# Designing a minibinder against a *Tuwongella immobilis* protein

The target is the bacterial bifunctional deaminase-reductase C-terminal domain-containing protein from *Tuwongella immobilis*.

Target sequence: MNVREVLSGANRLTGTVQSVQGVLMANNQRPFLGDSLDDWVAGQCIYLRHDGLLDLLLETLLPYVIGGGRTLFLYPAVAIGRIEWDHANGDCSISDIRSITVDVHGEQFILNLASPHSSFES

Starting binder sequence: SKYPGKDAMEGLTRANRRIVVREFRRQLDVAEREFPGDFERVLRIAIAAVLVLIPRLKREQAAQ

Predicted complex (target, then binder):
Amino acid sequence: MNVREVLSGANRLTGTVQSVQGVLMANNQRPFLGDSLDDWVAGQCIYLRHDGLLDLLLETLLPYVIGGGRTLFLYPAVAIGRIEWDHANGDCSISDIRSITVDVHGEQFILNLASPHSSFES
Amino acid sequence: SKYPGKDAMEGLTRANRRIVVREFRRQLDVAEREFPGDFERVLRIAIAAVLVLIPRLKREQAAQ
Repeated sequence: MNVREVLSGANRLTGTVQSVQGVLMANNQRPFLGDSLDDWVAGQCIYLRHDGLLDLLLETLLPYVIGGGRTLFLYPAVAIGRIEWDHANGDCSISDIRSITVDVHGEQFILNLASPHSSFES
Repeated sequence: SKYPGKDAMEGLTRANRRIVVREFRRQLDVAEREFPGDFERVLRIAIAAVLVLIPRLKREQAAQ
């Protein structure tokens, strides 16, 4: 499913495990999936919830951080995890993340988060 | 590019990669407060800091 499809059905999808395709983005606080390769224009996103996730992403992706944009990353990505909808804030997130696959100009970087030792695999 | 290349992180231990990432994020936070809205400058500062740090960590690894 893509980000827009998930957001359209987020209340219904809450608690289910989904494969979500979007654009990996991040500020220095949070990583998230955006719905477009445009540099964070529309603000529709799905937050990625995993303790220390931005640090884990940077251990592999620091060489690919984007200069001149408003986001650390701007790459197609797929996250597999449990959809969570926060009615109070109208926010959507993915928790219990199993994996994140990031496509950097055709090269795939896979972060396996289901194991005791999270790491990227190429 | 002004950021570390793919090879800059090669050969670092996992512990030292974490140190580099923590310093990068610390520098982003500090620079963002100093230059709000100037993300290119913020990134340049943070990248420059880790480019100084990485060779030192590699020398320390080799000397252990």

All structures and binding effects described here, however reasonable they seem, are computed predictions rather than measurements.

## Variant 1: R25K

The starting design is the first template, the best design so far against which each variant is compared. Its Arg25, in helix 2, forms a salt bridge with target Asp55, hydrogen-bonds to Asn28 and lies against Leu54 and Leu58. Changing it to lysine is expected to hurt binding.

Lysine keeps the salt bridge but loses the hydrogen bonds and both leucine contacts. Charge alone seems insufficient: arginine's broad guanidinium group can serve more partners than lysine's amine.

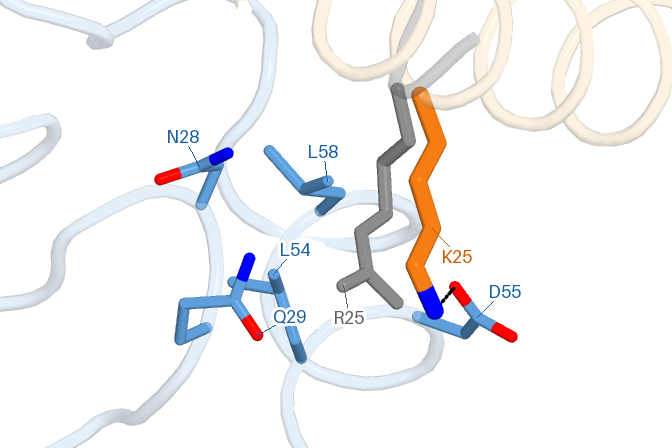
R25K near target Asn28, Asp55 and Leu58, with the old side chain gray, the new one orange and target residues blue. In every panel, a dashed line is a polar contact in that particular model; only those that persist from model to model count as bonds in the text.

## Variant 2: R14Y, R25S, E32H, E40T

Alongside Arg25, this variant changes binder Arg14 and Glu32, which graze target Glu59 and Asn28 respectively, and Glu40, which rests on target Gly68. It is expected to be a much weaker binder.

Ser25 retains only a hydrogen bond to target Asp55, and Thr40 leaves Gly68, although His32 now leans on target Asn28. Losing the arginine network is a likely cause, but the mutations cannot be separated.

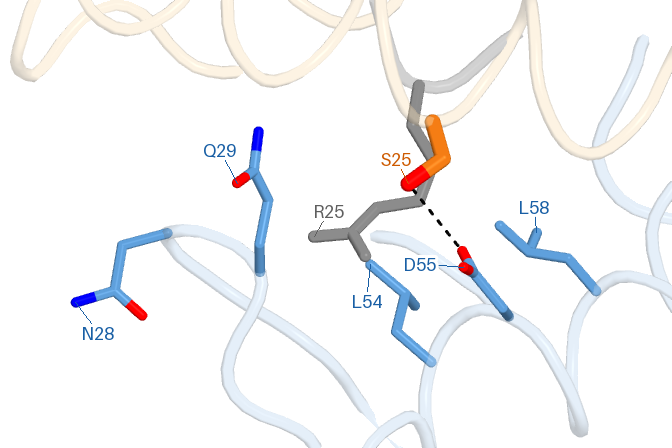
R25S beside target Asn28, Leu54, Asp55 and Leu58.

## Variant 3: P4I, K6V, R25Y, E40T

Near the binder's N-terminus, Pro4 touches target Leu62 and Lys6 pairs with target Glu107. Replacing both, together with Arg25 and Glu40, is computed to be strongly unfavorable.

No reliable bound arrangement emerges, so there are no new contacts to interpret. Removing the positive partners of target Asp55 and Glu107 may contribute.

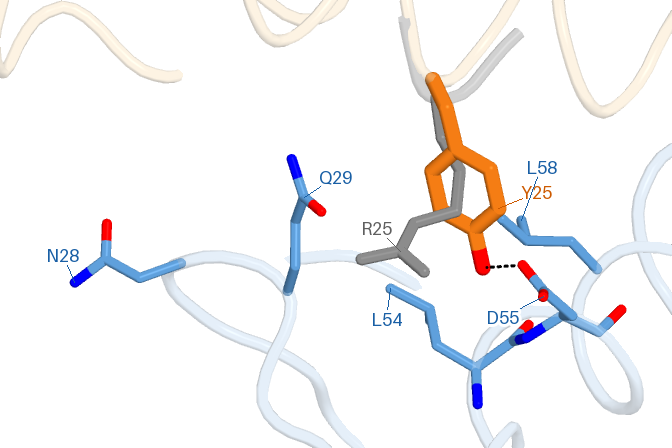
R25Y with target Asn28, Leu54, Asp55 and Leu58.

## Variant 4: V21F

Val21, in binder helix 2, sits against Asp55, Leu58 and Glu59 on a target helix. Phenylalanine here is expected to hurt considerably.

The ring touches the same residues, but the binder shifts. Its Arg18 loses a salt bridge to target Glu59, and its Arg25 loses target Leu54 and a hydrogen bond to Asn28. The site probably lacks room for a large side chain.

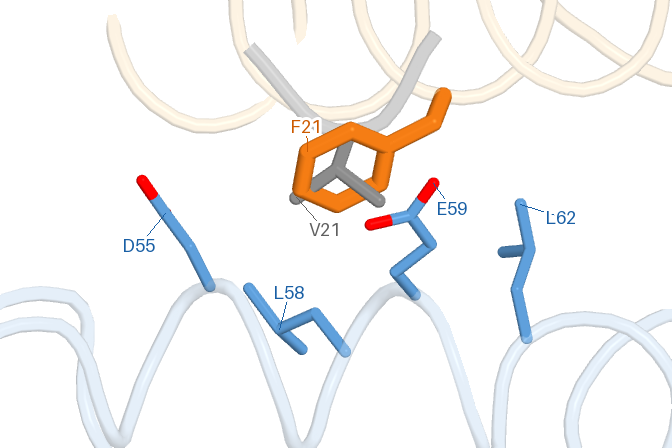
V21F against target Asp55, Leu58, Glu59 and Leu62.

## Variant 5: P4E, M9E, R14M, L43I

Binder Pro4 and Met9 both contact target Leu62, with Met9 also reaching Pro63. Arg14 skims target Glu59, and Leu43, in helix 3, meets target Val65. Mutating all four is expected to give a far weaker binder.

The binder moves, Glu4 and Glu9 both lack the Leu62 contact, and Ile43 turns to target Thr71 and Leu72. Carboxylates plausibly suit the nonpolar Leu62 patch poorly, though L43I could also matter.

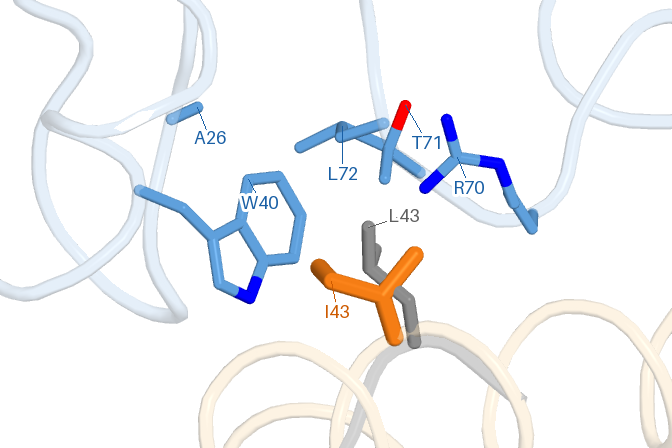
L43I near target Arg70, Thr71 and Leu72, with the old binder laid onto the new pose.

## Variant 6: P4N

Binder Pro4, the loop residue touching target Leu62, now changes alone. Asparagine is computed to be roughly neutral, and the template stays as it is.

Asn4 makes no lasting contact with the target, so the proline's packing appears dispensable. Not every visible contact contributes much.

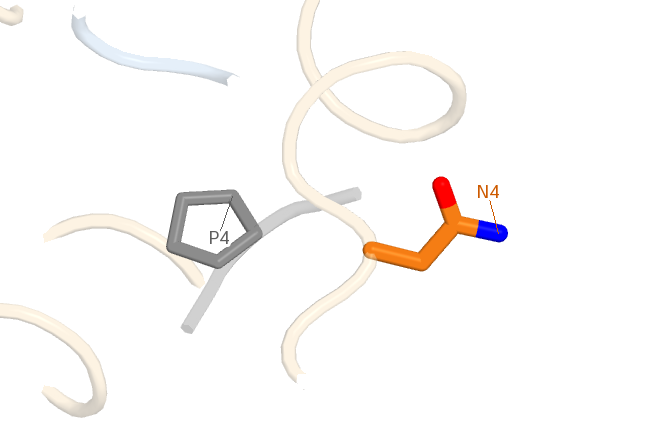
P4N with the old binder laid onto the new pose and no target residue close enough to draw.

## Variant 7: Y3V, K6D, V21M, D29Q

In the template, Tyr3 lies against target Tyr64, Lys6 pairs with target Glu107, Val21 faces the target helix, and Asp29 brushes target Asn28 and Gln29. This combination of mutations is expected to hurt severely.

The binder cannot be placed with confidence. Charge reversal near Glu107 and extra bulk at binder position 21 are reasonable suspects, but neither is isolated.

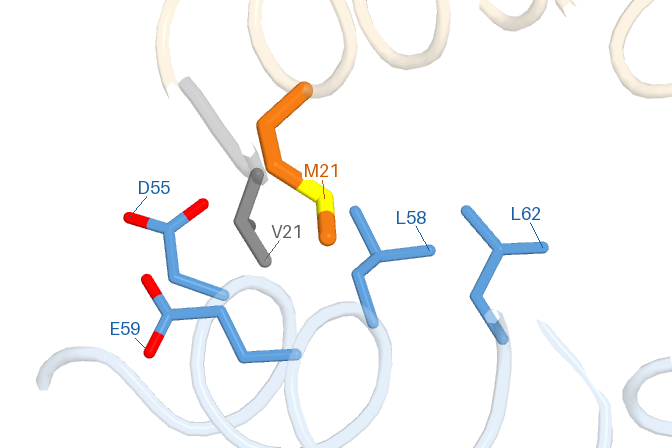
V21M with target Asp55, Leu58, Glu59 and Leu62.

## Variant 8: F24M

Phe24, in binder helix 2, nestles among target Leu58, Leu62, Val65 and Leu72. Methionine in its place is computed to be unfavorable.

Met24 loses Leu58 and only grazes the others, although binder Val20 picks up target Leu62. A slender, flexible chain probably fills this hydrophobic site less well than a broad ring.

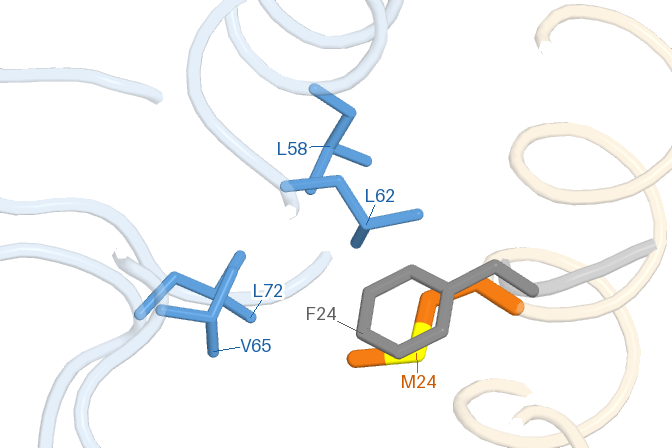
F24M among target Leu58, Leu62, Val65 and Leu72.

## Variant 9: P55A

Binder Pro55, in helix 3, has no persistent target contact. Swapping it for alanine is expected to make little difference, and the mutation is not kept.

Ala55 likewise stays out of the interface, which probably explains the result. A new contact between binder Leu43 and target Gly67 brings no evident benefit.

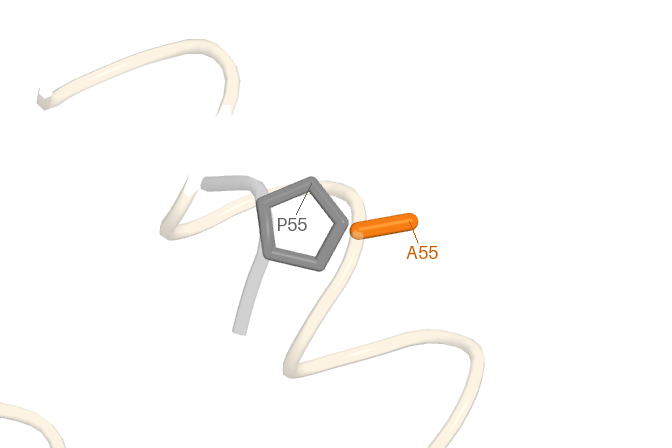
P55A, with no target residue near enough to show.

## Variant 10: L28R

The binder's Leu28, in helix 2, rests against the target's Asn28. With arginine here, the variant is expected to be a much weaker binder.

Arg28 still touches Asn28, but binder Arg25 loses a hydrogen bond to that residue, and binder Phe39 loses target Thr71. A second large cation one helical turn from Arg25 may disturb its network.

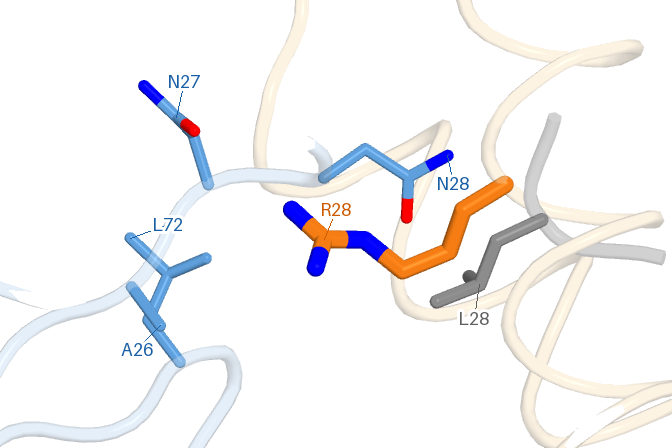
L28R beside target Ala26, Asn27, Asn28 and Leu72.

## Variant 11: V21K

Lysine replaces binder Val21, next to target Leu58 and the acidic Asp55 and Glu59. The mutation is computed to be highly unfavorable.

The prediction yields no trustworthy binding geometry. Despite the nearby negative charges, this position seems to need compact, nonpolar packing, in keeping with V21F.

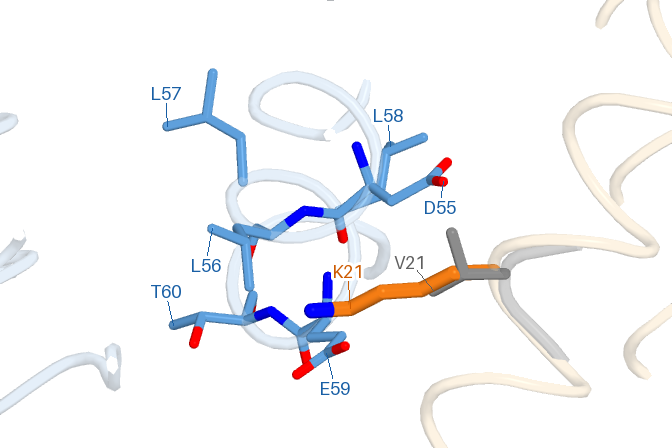
V21K laid onto the earlier design's pose, near target Asp55, Leu58 and Glu59.

## Variant 12: P4R, M9Q, R18I, V21A

These mutations replace binder Pro4 and Met9 at target Leu62, Arg18 at target Glu59, and Val21 against the target helix. Together they are expected to hurt.

Arg4 and Gln9 miss Leu62, Ile18 touches Glu59 without a salt bridge, and Ala21 loses target Asp55. Binder Arg25 also gives up some hydrogen bonding to target Asn28. Several losses probably add up.

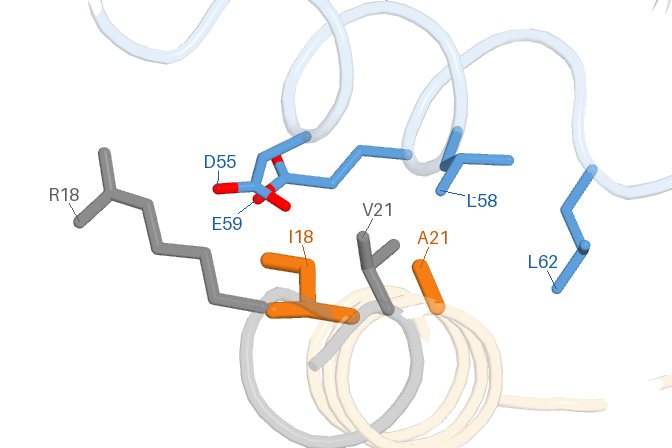
V21A and R18I facing target Asp55, Leu58, Glu59 and Leu62.

## Variant 13: D7P, L28M, D29S, E40D

Binder Asp7, in helix 1, has no stable target contact. Leu28 touches target Asn28, Asp29 brushes target Asn28 and Gln29, and Glu40 lies on target Gly68. The four mutations are computed to be favorable, and this variant becomes the template.

Pro7 stays clear of the target and Met28 keeps the Asn28 contact. Ser29 now hydrogen-bonds to Asn28, and Asp40 to the Gly68 backbone, while binder Leu43 and Ile47 add packing around target Ile66. Short polar side chains may fit these target loops well, though no single mutation can take the credit.

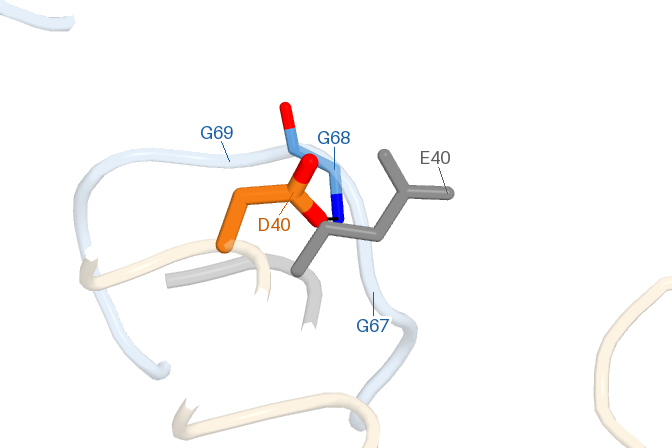
E40D beside target Gly67, Gly68 and Gly69.

## Variant 14: R25K

In the new template, Arg25 still engages target Asn28, Leu54, Asp55 and Leu58. The lysine variant is again expected to be a weaker binder.

Lys25 holds Asp55 and Leu58 but loses the Asn28 hydrogen bonds, and binder Met28 trades target Asn28 for Leu72. The same result in two backgrounds strengthens the inference that arginine's hydrogen bonding matters.

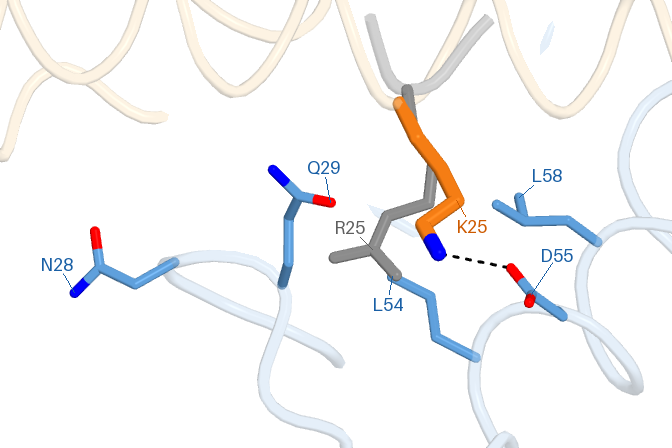
R25K with target Asn28, Leu54, Asp55 and Leu58.

## Variant 15: G5L

Gly5, in binder helix 1, makes only glancing contact with target Pro63. Leucine here is expected to help, and it joins the template.

Leu5 settles against target Leu62. Binder Lys2 gains packing with target Ile66 and a backbone hydrogen bond to Gly67, which binder Pro4 also reaches, although some packing elsewhere is lost. Covering the nonpolar Leu62 probably helps seat the binder's N-terminus along the target loop.

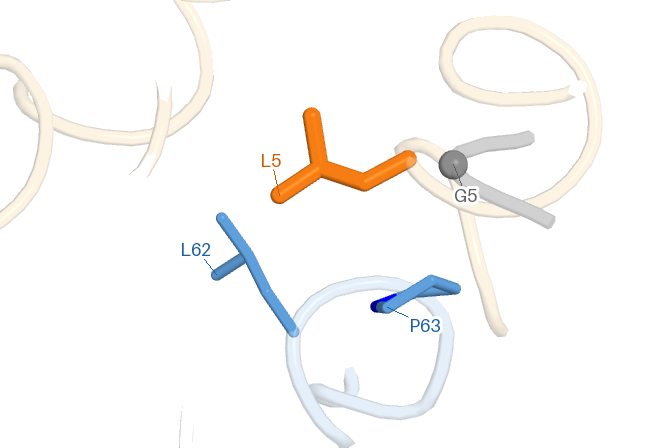
G5L next to target Leu62 and Pro63.

## Variant 16: K6L, R18T, R25I, E32T

Template Lys6 now lies against target Pro63 and Tyr64, with a backbone hydrogen bond to Pro63. Arg18 and Arg25 pair with target Glu59 and Asp55, and Glu32 hydrogen-bonds to target Gln29. Replacing all four is computed to be unfavorable.

Leu6 preserves the lysine's contacts, but both salt bridges disappear, as do the hydrogen bonds to target Asn28 and Gln29. Ile25 still touches target Asp55 and Leu58, which apparently cannot make up for the lost polar interactions.

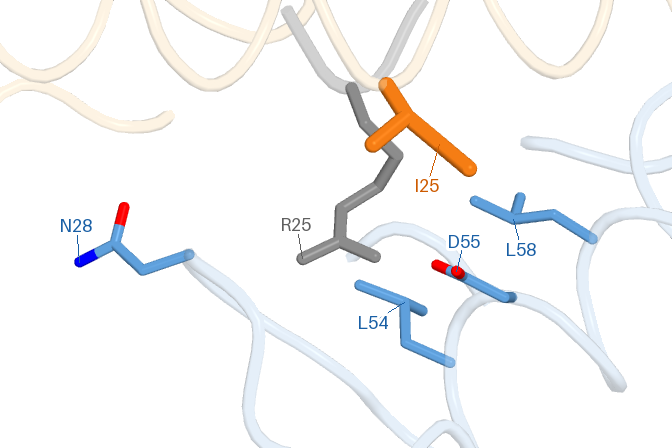
R25I near target Asn28, Leu54, Asp55 and Leu58.

## The final design and what the target wants

The best design is variant 15, carrying G5L, D7P, L28M, D29S and E40D. It is expected to be a much stronger binder than the start, and its interface is predicted with confidence.

Final sequence: SKYPLKPAMEGLTRANRRIVVREFRRQMSVAEREFPGDFDRVLRIAIAAVLVLIPRLKREQAAQ

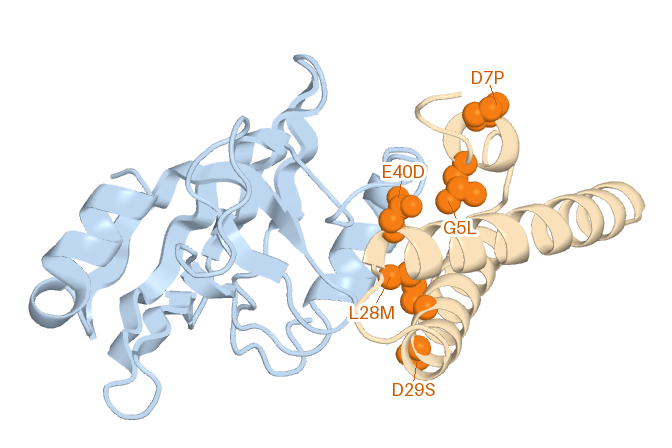
The final complex, with the target pale blue, the binder pale orange and side chains that differ from the start as orange spheres.

The predictions favor an interface built on binder helix 2. Position 25 prefers arginine, linking target Asp55 and Asn28. Position 24 suits an aromatic ring among target Leu58, Leu62 and Leu72, and position 21 a compact hydrophobic residue such as valine. Binder Arg18 complements target Glu59, though it is never mutated alone.

Around this core, the predictions favor leucine at binder position 5, joining Met9 on target Leu62. Methionine at 28 and short hydrogen-bonding side chains at 29 and 40 are supported only as a group, together with Pro7. Binder positions 4 and 55 appear tolerant. The changes to avoid, on these predictions, are bulk or charge at 21, loss of the ring at 24, arginine at 28, and replacement of Arg25, even by lysine.